# Mutating a nanobody against flagellar protein FlbD

The starting design is a 117-residue nanobody modelled against the strands and adjoining loops of FlbD, a flagellar protein from the Terrabacteria group.

Target sequence: MIELKRLNGEIYYLNPLLIETVEARPDVVITLITGKKLVVANTLDEVLAAFQSAMRLFTPTQVAWEVFKNTRHES

Starting nanobody: QVQLVESGGGLVQAGGSLRLSCAASGIISSISSEAWYRQDPGKQRALVARILKNGGTIYDDSVKGRFTISRDNAKNTVHLQMNSLKPEDTAVYYCNAAGDYYDVYYWGQGTQVTVSS

The predicted pose of the binder on its target:
């Protein structure tokens, strides 16, 4: 689930698998695969970052490697 | 199904004040927030102030302490009191009314605010 803020200030949790497109008009509009269009208070960059984080299958192989390297230095 | 009519724009000297008004008509029961945006030439409209259904307000940092957004629910009218105006406040100001979905997302035609130095 990704956390979004509606224009009325309420927090909204969205299943990212329902997202078809994201546009600025000028508020960010999320078109769902159902045809509904949500308007959110979040910036375009915030929505895209939240989507990328939710959809990662291999959460940061590079981060995991950095943690492994640091652990070996300390041990 | 919602019409928004802006008024109150015009020419004013720096340091002066204007009061913008946005009258809403039509099927307004689905509106959950109203806002004022400004548009500079060649740019997208940018939020200036927003008022929520619960009365909460949001301001752009550049206008905090100078502008006040308010709503008269009896007249379905939203106001922007613009005090201590500066030349950089010169823009076309648009009223916006929004609900939860984009099918309730309406704009007025805009009102020009010009602040002379």
């Amino acid at each position: 689930m990704i956390e979004l803020k509606r224009l009325n200030g309420e927090i909204y949790y969205l299943n990212p698998l329902l997202i078809e497109t994201v546009e600025a008009r000028p508020d960010v509009v999320i078109t769902l695969i159902t045809g509904k269009k949500l308007v959110v208070a979040n910036t375009l960059d915030e929505v895209l970052a939240a989507f990328q984080s939710a959809m990662r299958l291999f959460t940061p192989t590079q981060v995991a490697w950095e943690v492994f390297k640091n652990t070996r230095h300390e041990s | 199904q919602v019409q928004l009519v802006e008024s109150g724009g015009g020419l004013v000297q720096a340091g002066g004040s204007l009061r913008l008004s946005c009258a809403a008509s039509g099927i307004i029961s689905s509106i959950s927030s109203e806002a004022w945006y400004r548009q500079d030439p060649g740019k997208q409209r940018a939020l200036v102030a927003r008022i929520l259904k619960n009365g909460g307000t949001i301001y752009d940092d550049s206008v905090k302490g100078r502008f006040t957004i308010s709503r008269d629910n009896a007249k379905n009218t939203v106001h922007l009191q613009m005090n201590s105006l500066k030349p950089e406040d010169t823009a076309v100001y648009y009223c916006n009314a929004a609900g939860d979905y984009y099918d309730v997302y309406y704009w007025g035609q805009g009102t020009q605010v010009t602040v002379s130095s």

Its three binding loops, CDR1 to CDR3, all reach the target. Ser33 in CDR1 rests on FlbD's Leu7, while in CDR2 Leu52 meets FlbD's Asn8 and Arg50 forms a salt bridge with its Asp27. CDR3 supplies Asp100, Tyr101, Tyr102 and Tyr105, and framework residues Tyr37 and Trp107 lean on the target's Pro26.

The structures and outcomes here all come from computation, and none has been measured in a lab. Numbering is sequential along each chain and follows no antibody scheme. Each trial mutates the best nanobody so far, called the parent.

1. What happens with asparagine in place of Leu52 and proline in place of Tyr102? The variant comes out far behind in the prediction, with no reliable pose. The parent's Tyr102 lies against FlbD's Arg25, Val29, Lys37 and Val39 and makes a backbone hydrogen bond with Lys37. Proline lacks both an aromatic ring and a backbone NH, so it plausibly disrupts this arrangement.

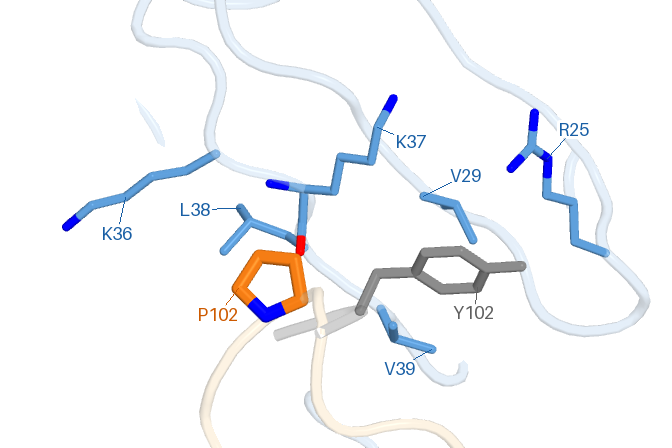
Proline (orange) in place of Tyr102 (gray) is laid onto the parent's pose beside target Arg25, Val29 and Lys36 to Val39 (blue). In every panel, a dashed line is a polar contact in that particular model; some don't hold up in repeat predictions, and the text doesn't count them.

2. How about isoleucine in place of Ser33, glutamate in place of Tyr101 and phenylalanine in place of Tyr102? The prediction puts this behind the parent and leaves its placement uncertain. Tyr101 normally covers FlbD's Lys36 and Leu38. Glutamate might suit the lysine but is a poor partner for leucine, though either other mutation could contribute.

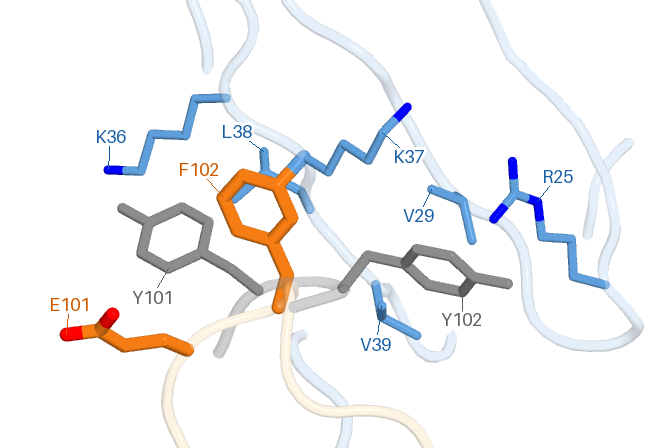
Phenylalanine replaces Tyr102 and glutamate replaces Tyr101, near target Arg25, Lys36, Lys37 and Leu38.

3. What do alanine in place of CDR1's Ser32, glycine in place of Ser33 and serine in place of Arg50 do? They land far behind in the prediction, without a dependable pose. Serine cannot reproduce the salt bridge to FlbD's Asp27, and glycine offers its Leu7 no side chain. Either loss could matter, whereas Ser32 only grazes the target's Asn8.

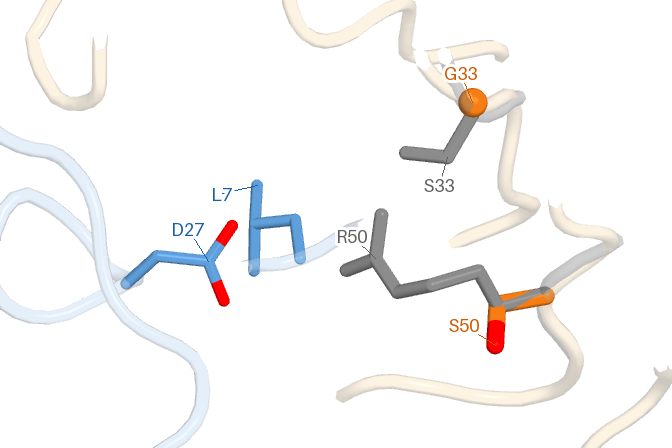
Serine for Arg50 and glycine for Ser33 are overlaid on the parent's pose by target Leu7 and Asp27.

4. Where do valine in place of Ser33, phenylalanine in place of Leu52 and isoleucine in place of Tyr105 leave the design? It falls far behind in the prediction, and no trustworthy complex emerges. Tyr105 hydrogen-bonds to FlbD's Asp27 and the backbone of its Arg25. Isoleucine's side chain cannot form such bonds, which may explain part of the drop.

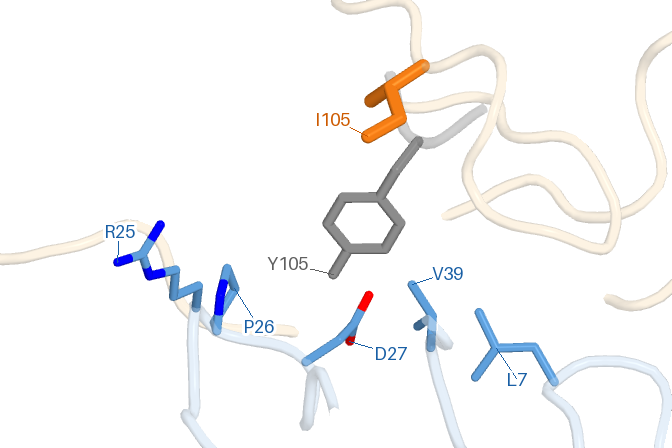
Isoleucine replaces Tyr105 among target Leu7, Arg25, Pro26, Asp27 and Val39.

5. What about phenylalanine in place of Tyr101 and isoleucine in place of Tyr102? This pair comes out behind in the prediction, its pose uncertain. Both tyrosines lie along FlbD's strand from Lys36 to Val39. The replacements are nonpolar but give up both hydroxyls and one ring, suggesting that hydrophobicity alone is not enough here.

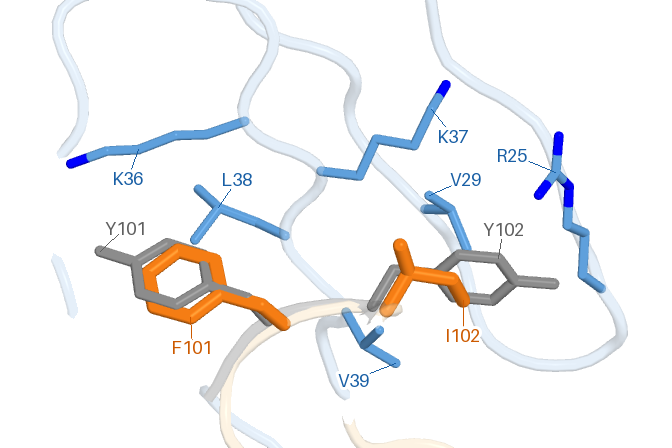
Isoleucine replaces Tyr102 and phenylalanine replaces Tyr101 along target Lys36 to Val39.

6. What follows from glutamate in place of Ser32 and proline in place of Tyr102? The design trails far behind in the prediction and cannot be placed reliably. Ser32 has little contact to lose, while Tyr102 pairs with the target's strand. Proline is the likelier cause, given trial 1, but neither trial isolates it.

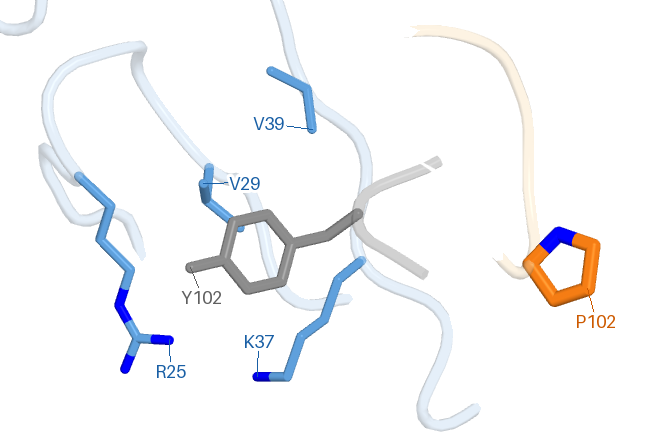
Proline for Tyr102 is overlaid on the parent's pose by target Arg25, Val29, Lys37 and Val39.

7. How do isoleucine in place of Arg50 and tryptophan in place of Tyr105 fare? They come out far behind in the prediction, with no convincing pose. Both original residues engage FlbD's Asp27. Removing the positive charge and the hydroxyl together probably leaves that carboxylate short of partners.

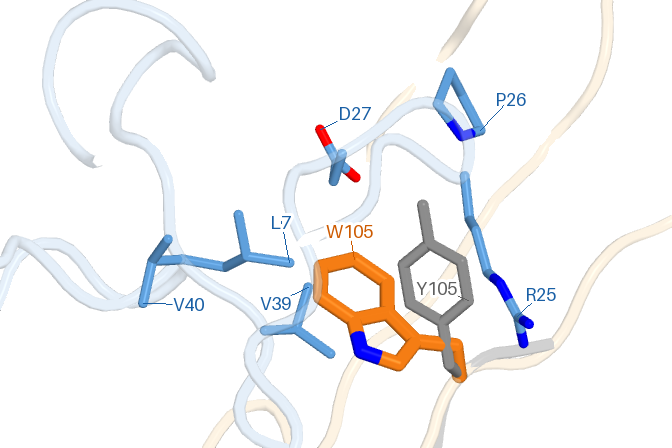
Tryptophan for Tyr105 is overlaid on the parent's pose near target Arg25, Pro26, Asp27 and Val39.

8. What happens with alanine in place of Ser33 and asparagine in place of Leu52? The variant comes out ahead in the prediction and becomes the parent. Ala33 still rests on FlbD's Leu7, and Asn52 keeps the contact with its Asn8 while adding a hydrogen bond to that residue's backbone. The binder's Asn54 also bonds to this backbone, Lys53 settles against Asn8, and Tyr105 reaches the target's Pro26. A methyl by leucine and an amide by a polar loop both seem apt, though their contributions cannot be separated.

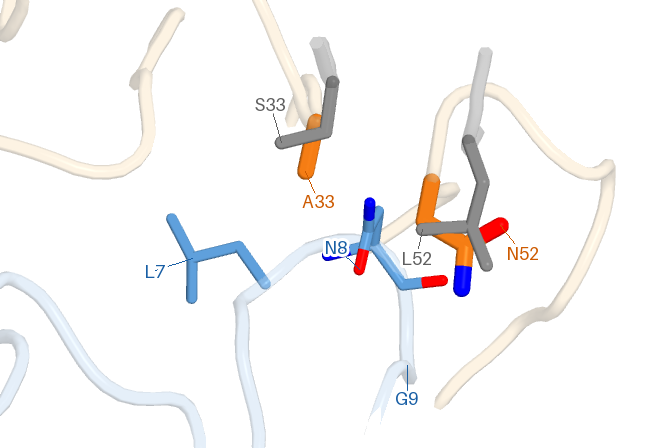
Asparagine replaces Leu52 and alanine replaces Ser33 beside target Leu7, Asn8 and Gly9.

9. How about glutamine in place of CDR2's Asn54, aspartate in place of Tyr101 and glutamate in place of Tyr102? The prediction leaves this far behind, with the pose in doubt. Two carboxylates probably make poor substitutes for rings covering FlbD's Val29, Leu38 and Val39, despite the nearby lysines. The longer glutamine may also misplace the bond to the target's Asn8.

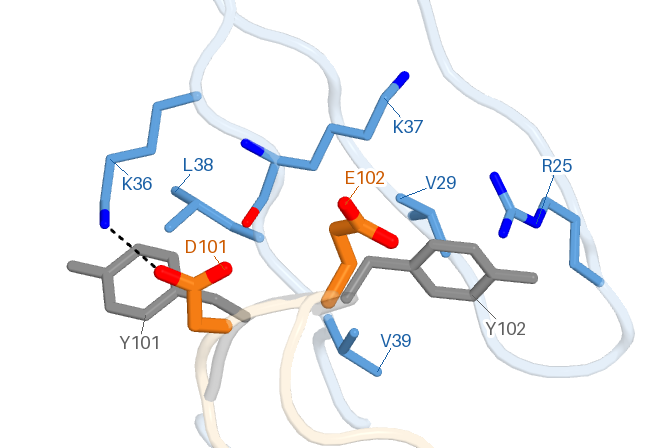
Glutamate replaces Tyr102 and aspartate replaces Tyr101 near target Val29 and Lys36 to Val39.

10. What do asparagine in place of Arg50, tryptophan in place of Asn52 and leucine in place of Asn54 do? This version of CDR2 finishes far behind in the prediction and has no settled placement. It removes the charge facing FlbD's Asp27 and both amides by its Asn8, so lost polar pairing is a reasonable guess.

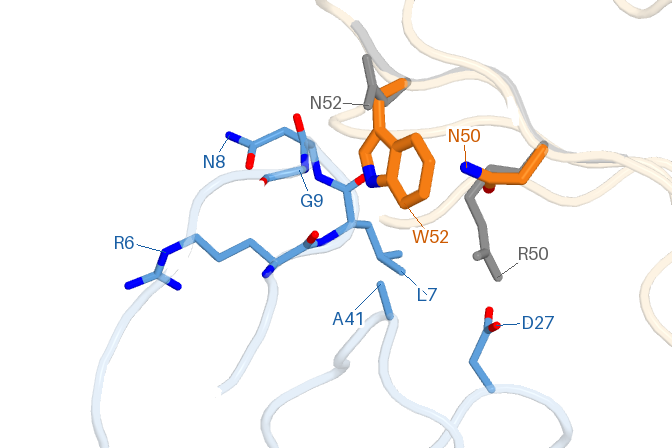
Tryptophan for Asn52 and asparagine for Arg50 are overlaid on the parent's pose near target Leu7, Asn8 and Asp27.

11. What about tryptophan in place of Arg50 and arginine in place of CDR3's Ala98? The pair sits far behind in the prediction, without a credible pose. Tryptophan cannot form the salt bridge to FlbD's Asp27. Ala98 just brushes the target's Leu7, where a long, charged side chain may fit poorly.

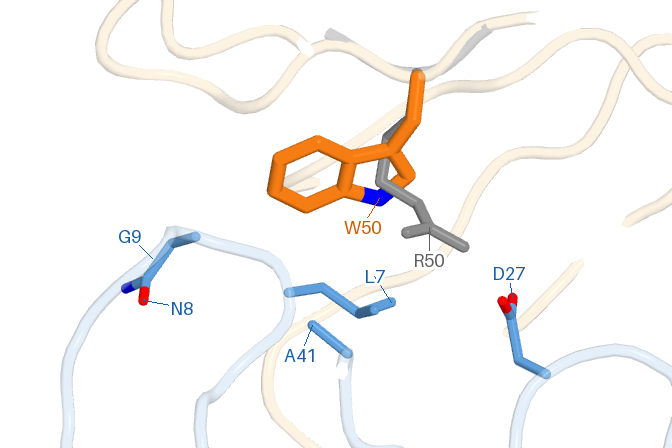
Tryptophan for Arg50 is overlaid on the parent's pose near target Leu7, Asp27 and Ala41.

12. Where do aspartate in place of Ser32, phenylalanine in place of Asp100 and glutamate in place of CDR3's Asp103 leave the design? It moves ahead in the prediction, and all three mutations carry forward. Asp32 takes over the salt bridge to FlbD's Arg6 from Asp100 and fits against the target's Leu7 and Asn8. Phe100 retains a backbone hydrogen bond to FlbD's Val39 while covering its Arg6, Tyr12 and Leu38. The gain plausibly comes from adding a ring while preserving the charge pair, since Glu103 only skims the target's Lys37.

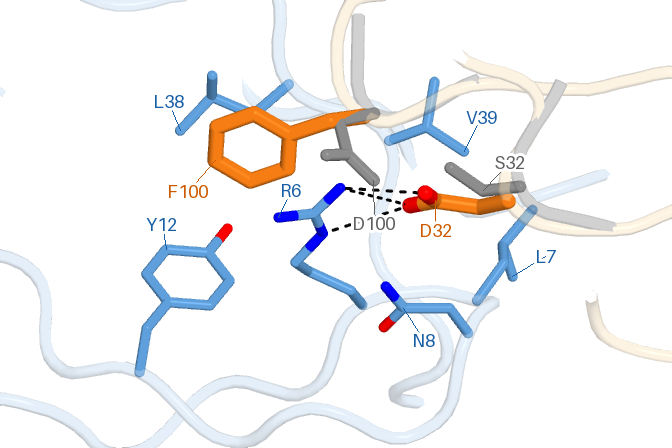
Phenylalanine replaces Asp100 and aspartate replaces Ser32 around target Arg6, Leu7, Tyr12 and Leu38.

13. What follows from serine in place of Arg50, isoleucine in place of Phe100 and phenylalanine in place of Tyr101? The result is far behind in the prediction, its pose unreliable. Arg50 now touches FlbD's Leu7 as well as pairing with its Asp27, making its loss a strong suspect. Altered packing over the target's Leu38 could also contribute.

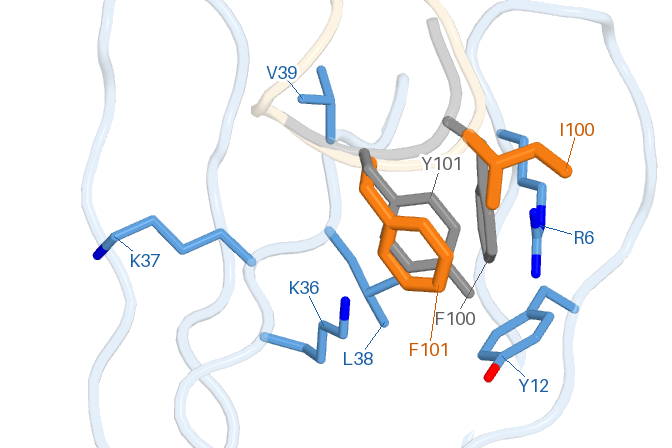
Isoleucine replaces Phe100 and phenylalanine replaces Tyr101 near target Arg6, Tyr12, Lys36 and Leu38.

14. How do threonine in place of Asp32 and serine in place of Phe100 fare? They drop far behind in the prediction. Thr32 touches FlbD's Asn8 but loses its Leu7 and the salt bridge to its Arg6. Ser100 hydrogen-bonds to that arginine and keeps the backbone bond, yet no longer covers the target's Tyr12 and Leu38. The new bond apparently cannot repay the lost charge and packing.

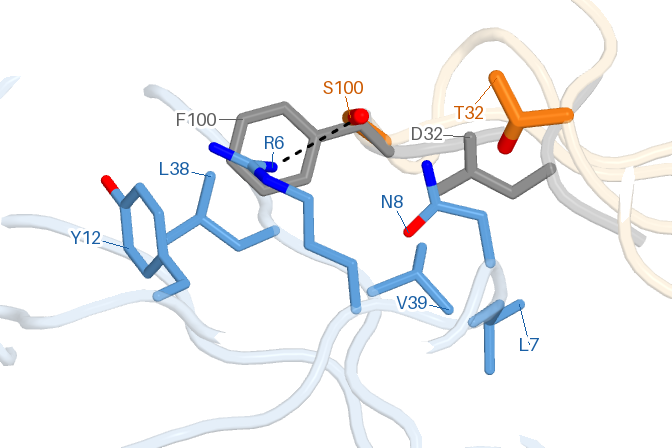
Serine replaces Phe100 and threonine replaces Asp32 around target Arg6, Asn8, Tyr12 and Leu38.

15. What happens with proline in place of Ala33 and phenylalanine in place of Tyr105? The variant comes out far behind in the prediction, with no firm placement. Phenylalanine keeps the ring but has no hydroxyl to offer FlbD's loop from Arg25 to Asp27. Proline could equally distort CDR1 beside the target's Leu7, so the cause stays open.

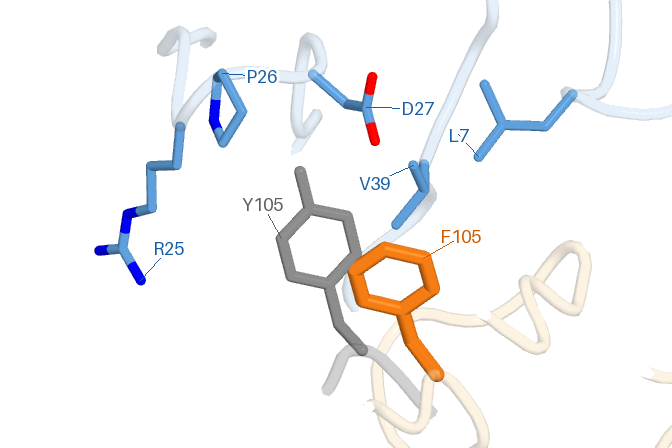
Phenylalanine replaces Tyr105 beside target Arg25, Pro26, Asp27 and Val39.

16. What does serine in place of both Asp32 and Ala33 do? Restoring the original CDR1 puts the design behind in the prediction. Both serines touch FlbD's Asn8, but their hold on its Leu7 and the salt bridge to its Arg6 are gone. New contacts elsewhere, including the binder's Tyr105 reaching Leu7, do not appear to compensate.

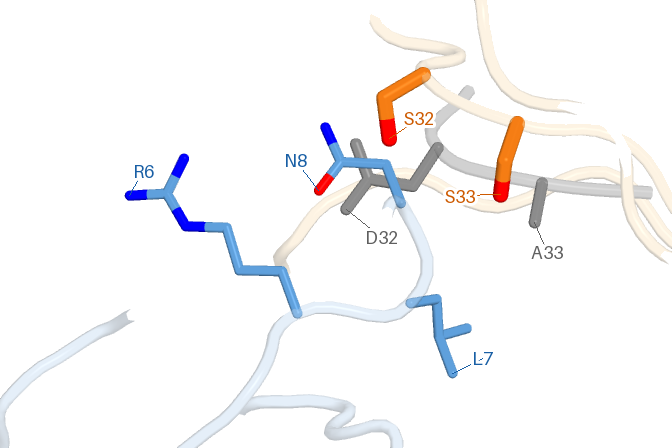
Serines replace Asp32 and Ala33 by target Arg6, Leu7 and Asn8.

17. How about tyrosine in place of Asn52, arginine in place of Phe100 and phenylalanine in place of Tyr102? The prediction places this behind the parent. Tyr52 trades the contacts with FlbD's Asn8 for packing on its Leu7. Arg100 leaves the target's Tyr12 and Leu38 and brings a positive charge close to its Arg6. Phe102 preserves the tyrosine's contacts, so the other two mutations look more responsible.

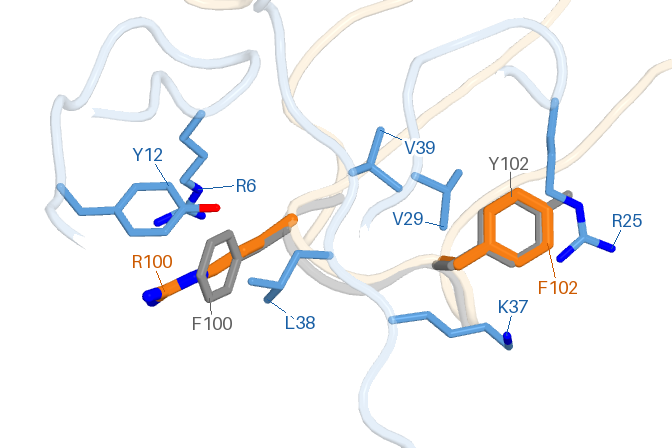
Phenylalanine replaces Tyr102 and arginine replaces Phe100 near target Arg6, Tyr12, Arg25 and Lys37.

18. What about tyrosine in place of Phe100 and aspartate in place of CDR3's Val104? This pair comes out ahead in the prediction, giving a new parent. Tyr100 covers FlbD's Arg6, Tyr12 and Leu38 just as phenylalanine does, and neither residue at the binder's position 104 contacts the target consistently. The contacts do not explain the gain.

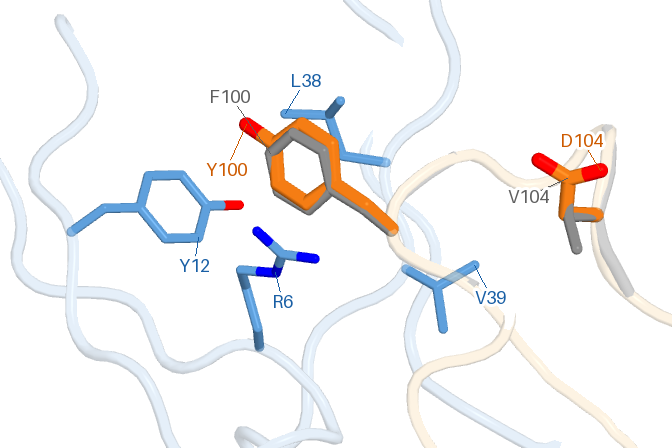
Tyrosine replaces Phe100 and aspartate replaces Val104, shown with target Arg6, Tyr12, Leu38 and Val39.

19. Where do serine in place of Asp32, leucine in place of Asn52 and aspartate in place of Tyr100 leave the design? These reversions send it far behind in the prediction. The salt bridge to FlbD's Arg6 returns to position 100, which gives up the target's Tyr12 and Leu38. Leu52 still touches FlbD's Asn8, but the binder's Lys53 and Asn54 lose their contacts there. Pairing with the arginine seems to be only part of what this surface rewards.

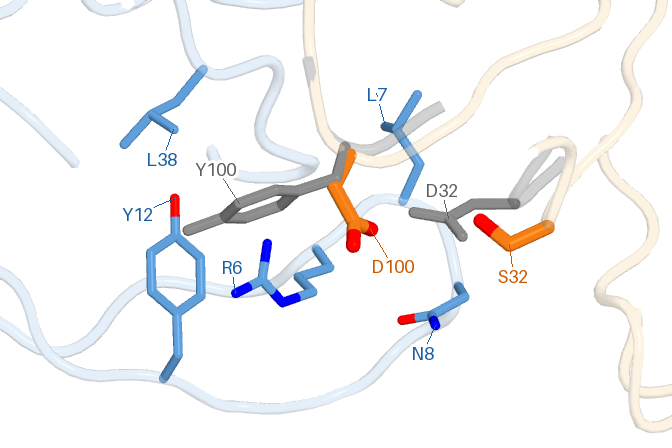
Aspartate replaces Tyr100 and serine replaces Asp32 around target Arg6, Asn8, Tyr12 and Leu38.

The best design comes from trial 18 and stands far ahead of the start in the prediction, with a confidently modelled interface. It carries Asp32, Ala33, Asn52, Tyr100, Glu103 and Asp104.

Final nanobody: QVQLVESGGGLVQAGGSLRLSCAASGIISSIDAEAWYRQDPGKQRALVARINKNGGTIYDDSVKGRFTISRDNAKNTVHLQMNSLKPEDTAVYYCNAAGYYYEDYYWGQGTQVTVSS

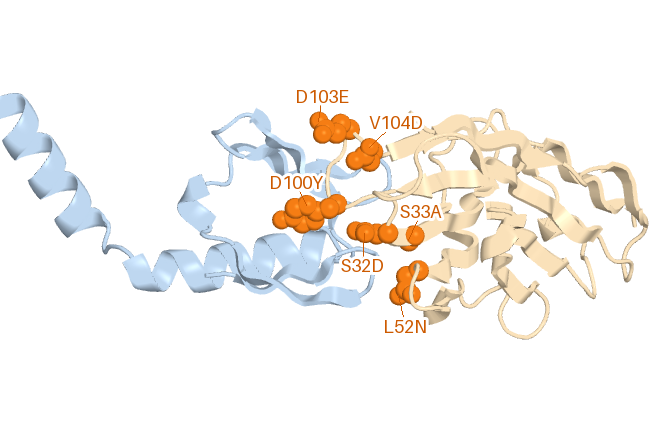
The final complex shows FlbD in pale blue and the nanobody in pale orange, with side chains changed from the start as orange spheres.

Every trial combines mutations, so preferences at single positions remain inferences. Along FlbD's Lys37 to Val39, the predictions favor backbone pairing and aromatic side chains at binder positions 100 to 102, with the ring at 100 also covering the target's Arg6 and Tyr12. Around FlbD's Arg6 to Asn8, they favor a binder with aspartate at 32, a small nonpolar residue at 33 and asparagines at 52 and 54. At FlbD's Pro26 and Asp27, they favor keeping the binder's positive Arg50 and hydrogen-bonding Tyr105, supported by the unmutated Tyr37 and Trp107.

The predictions disfavor binders that give up Arg50 or Tyr105, or that carry proline at 33 or 102, acids at 101 or 102, or a small or positively charged side chain at 100.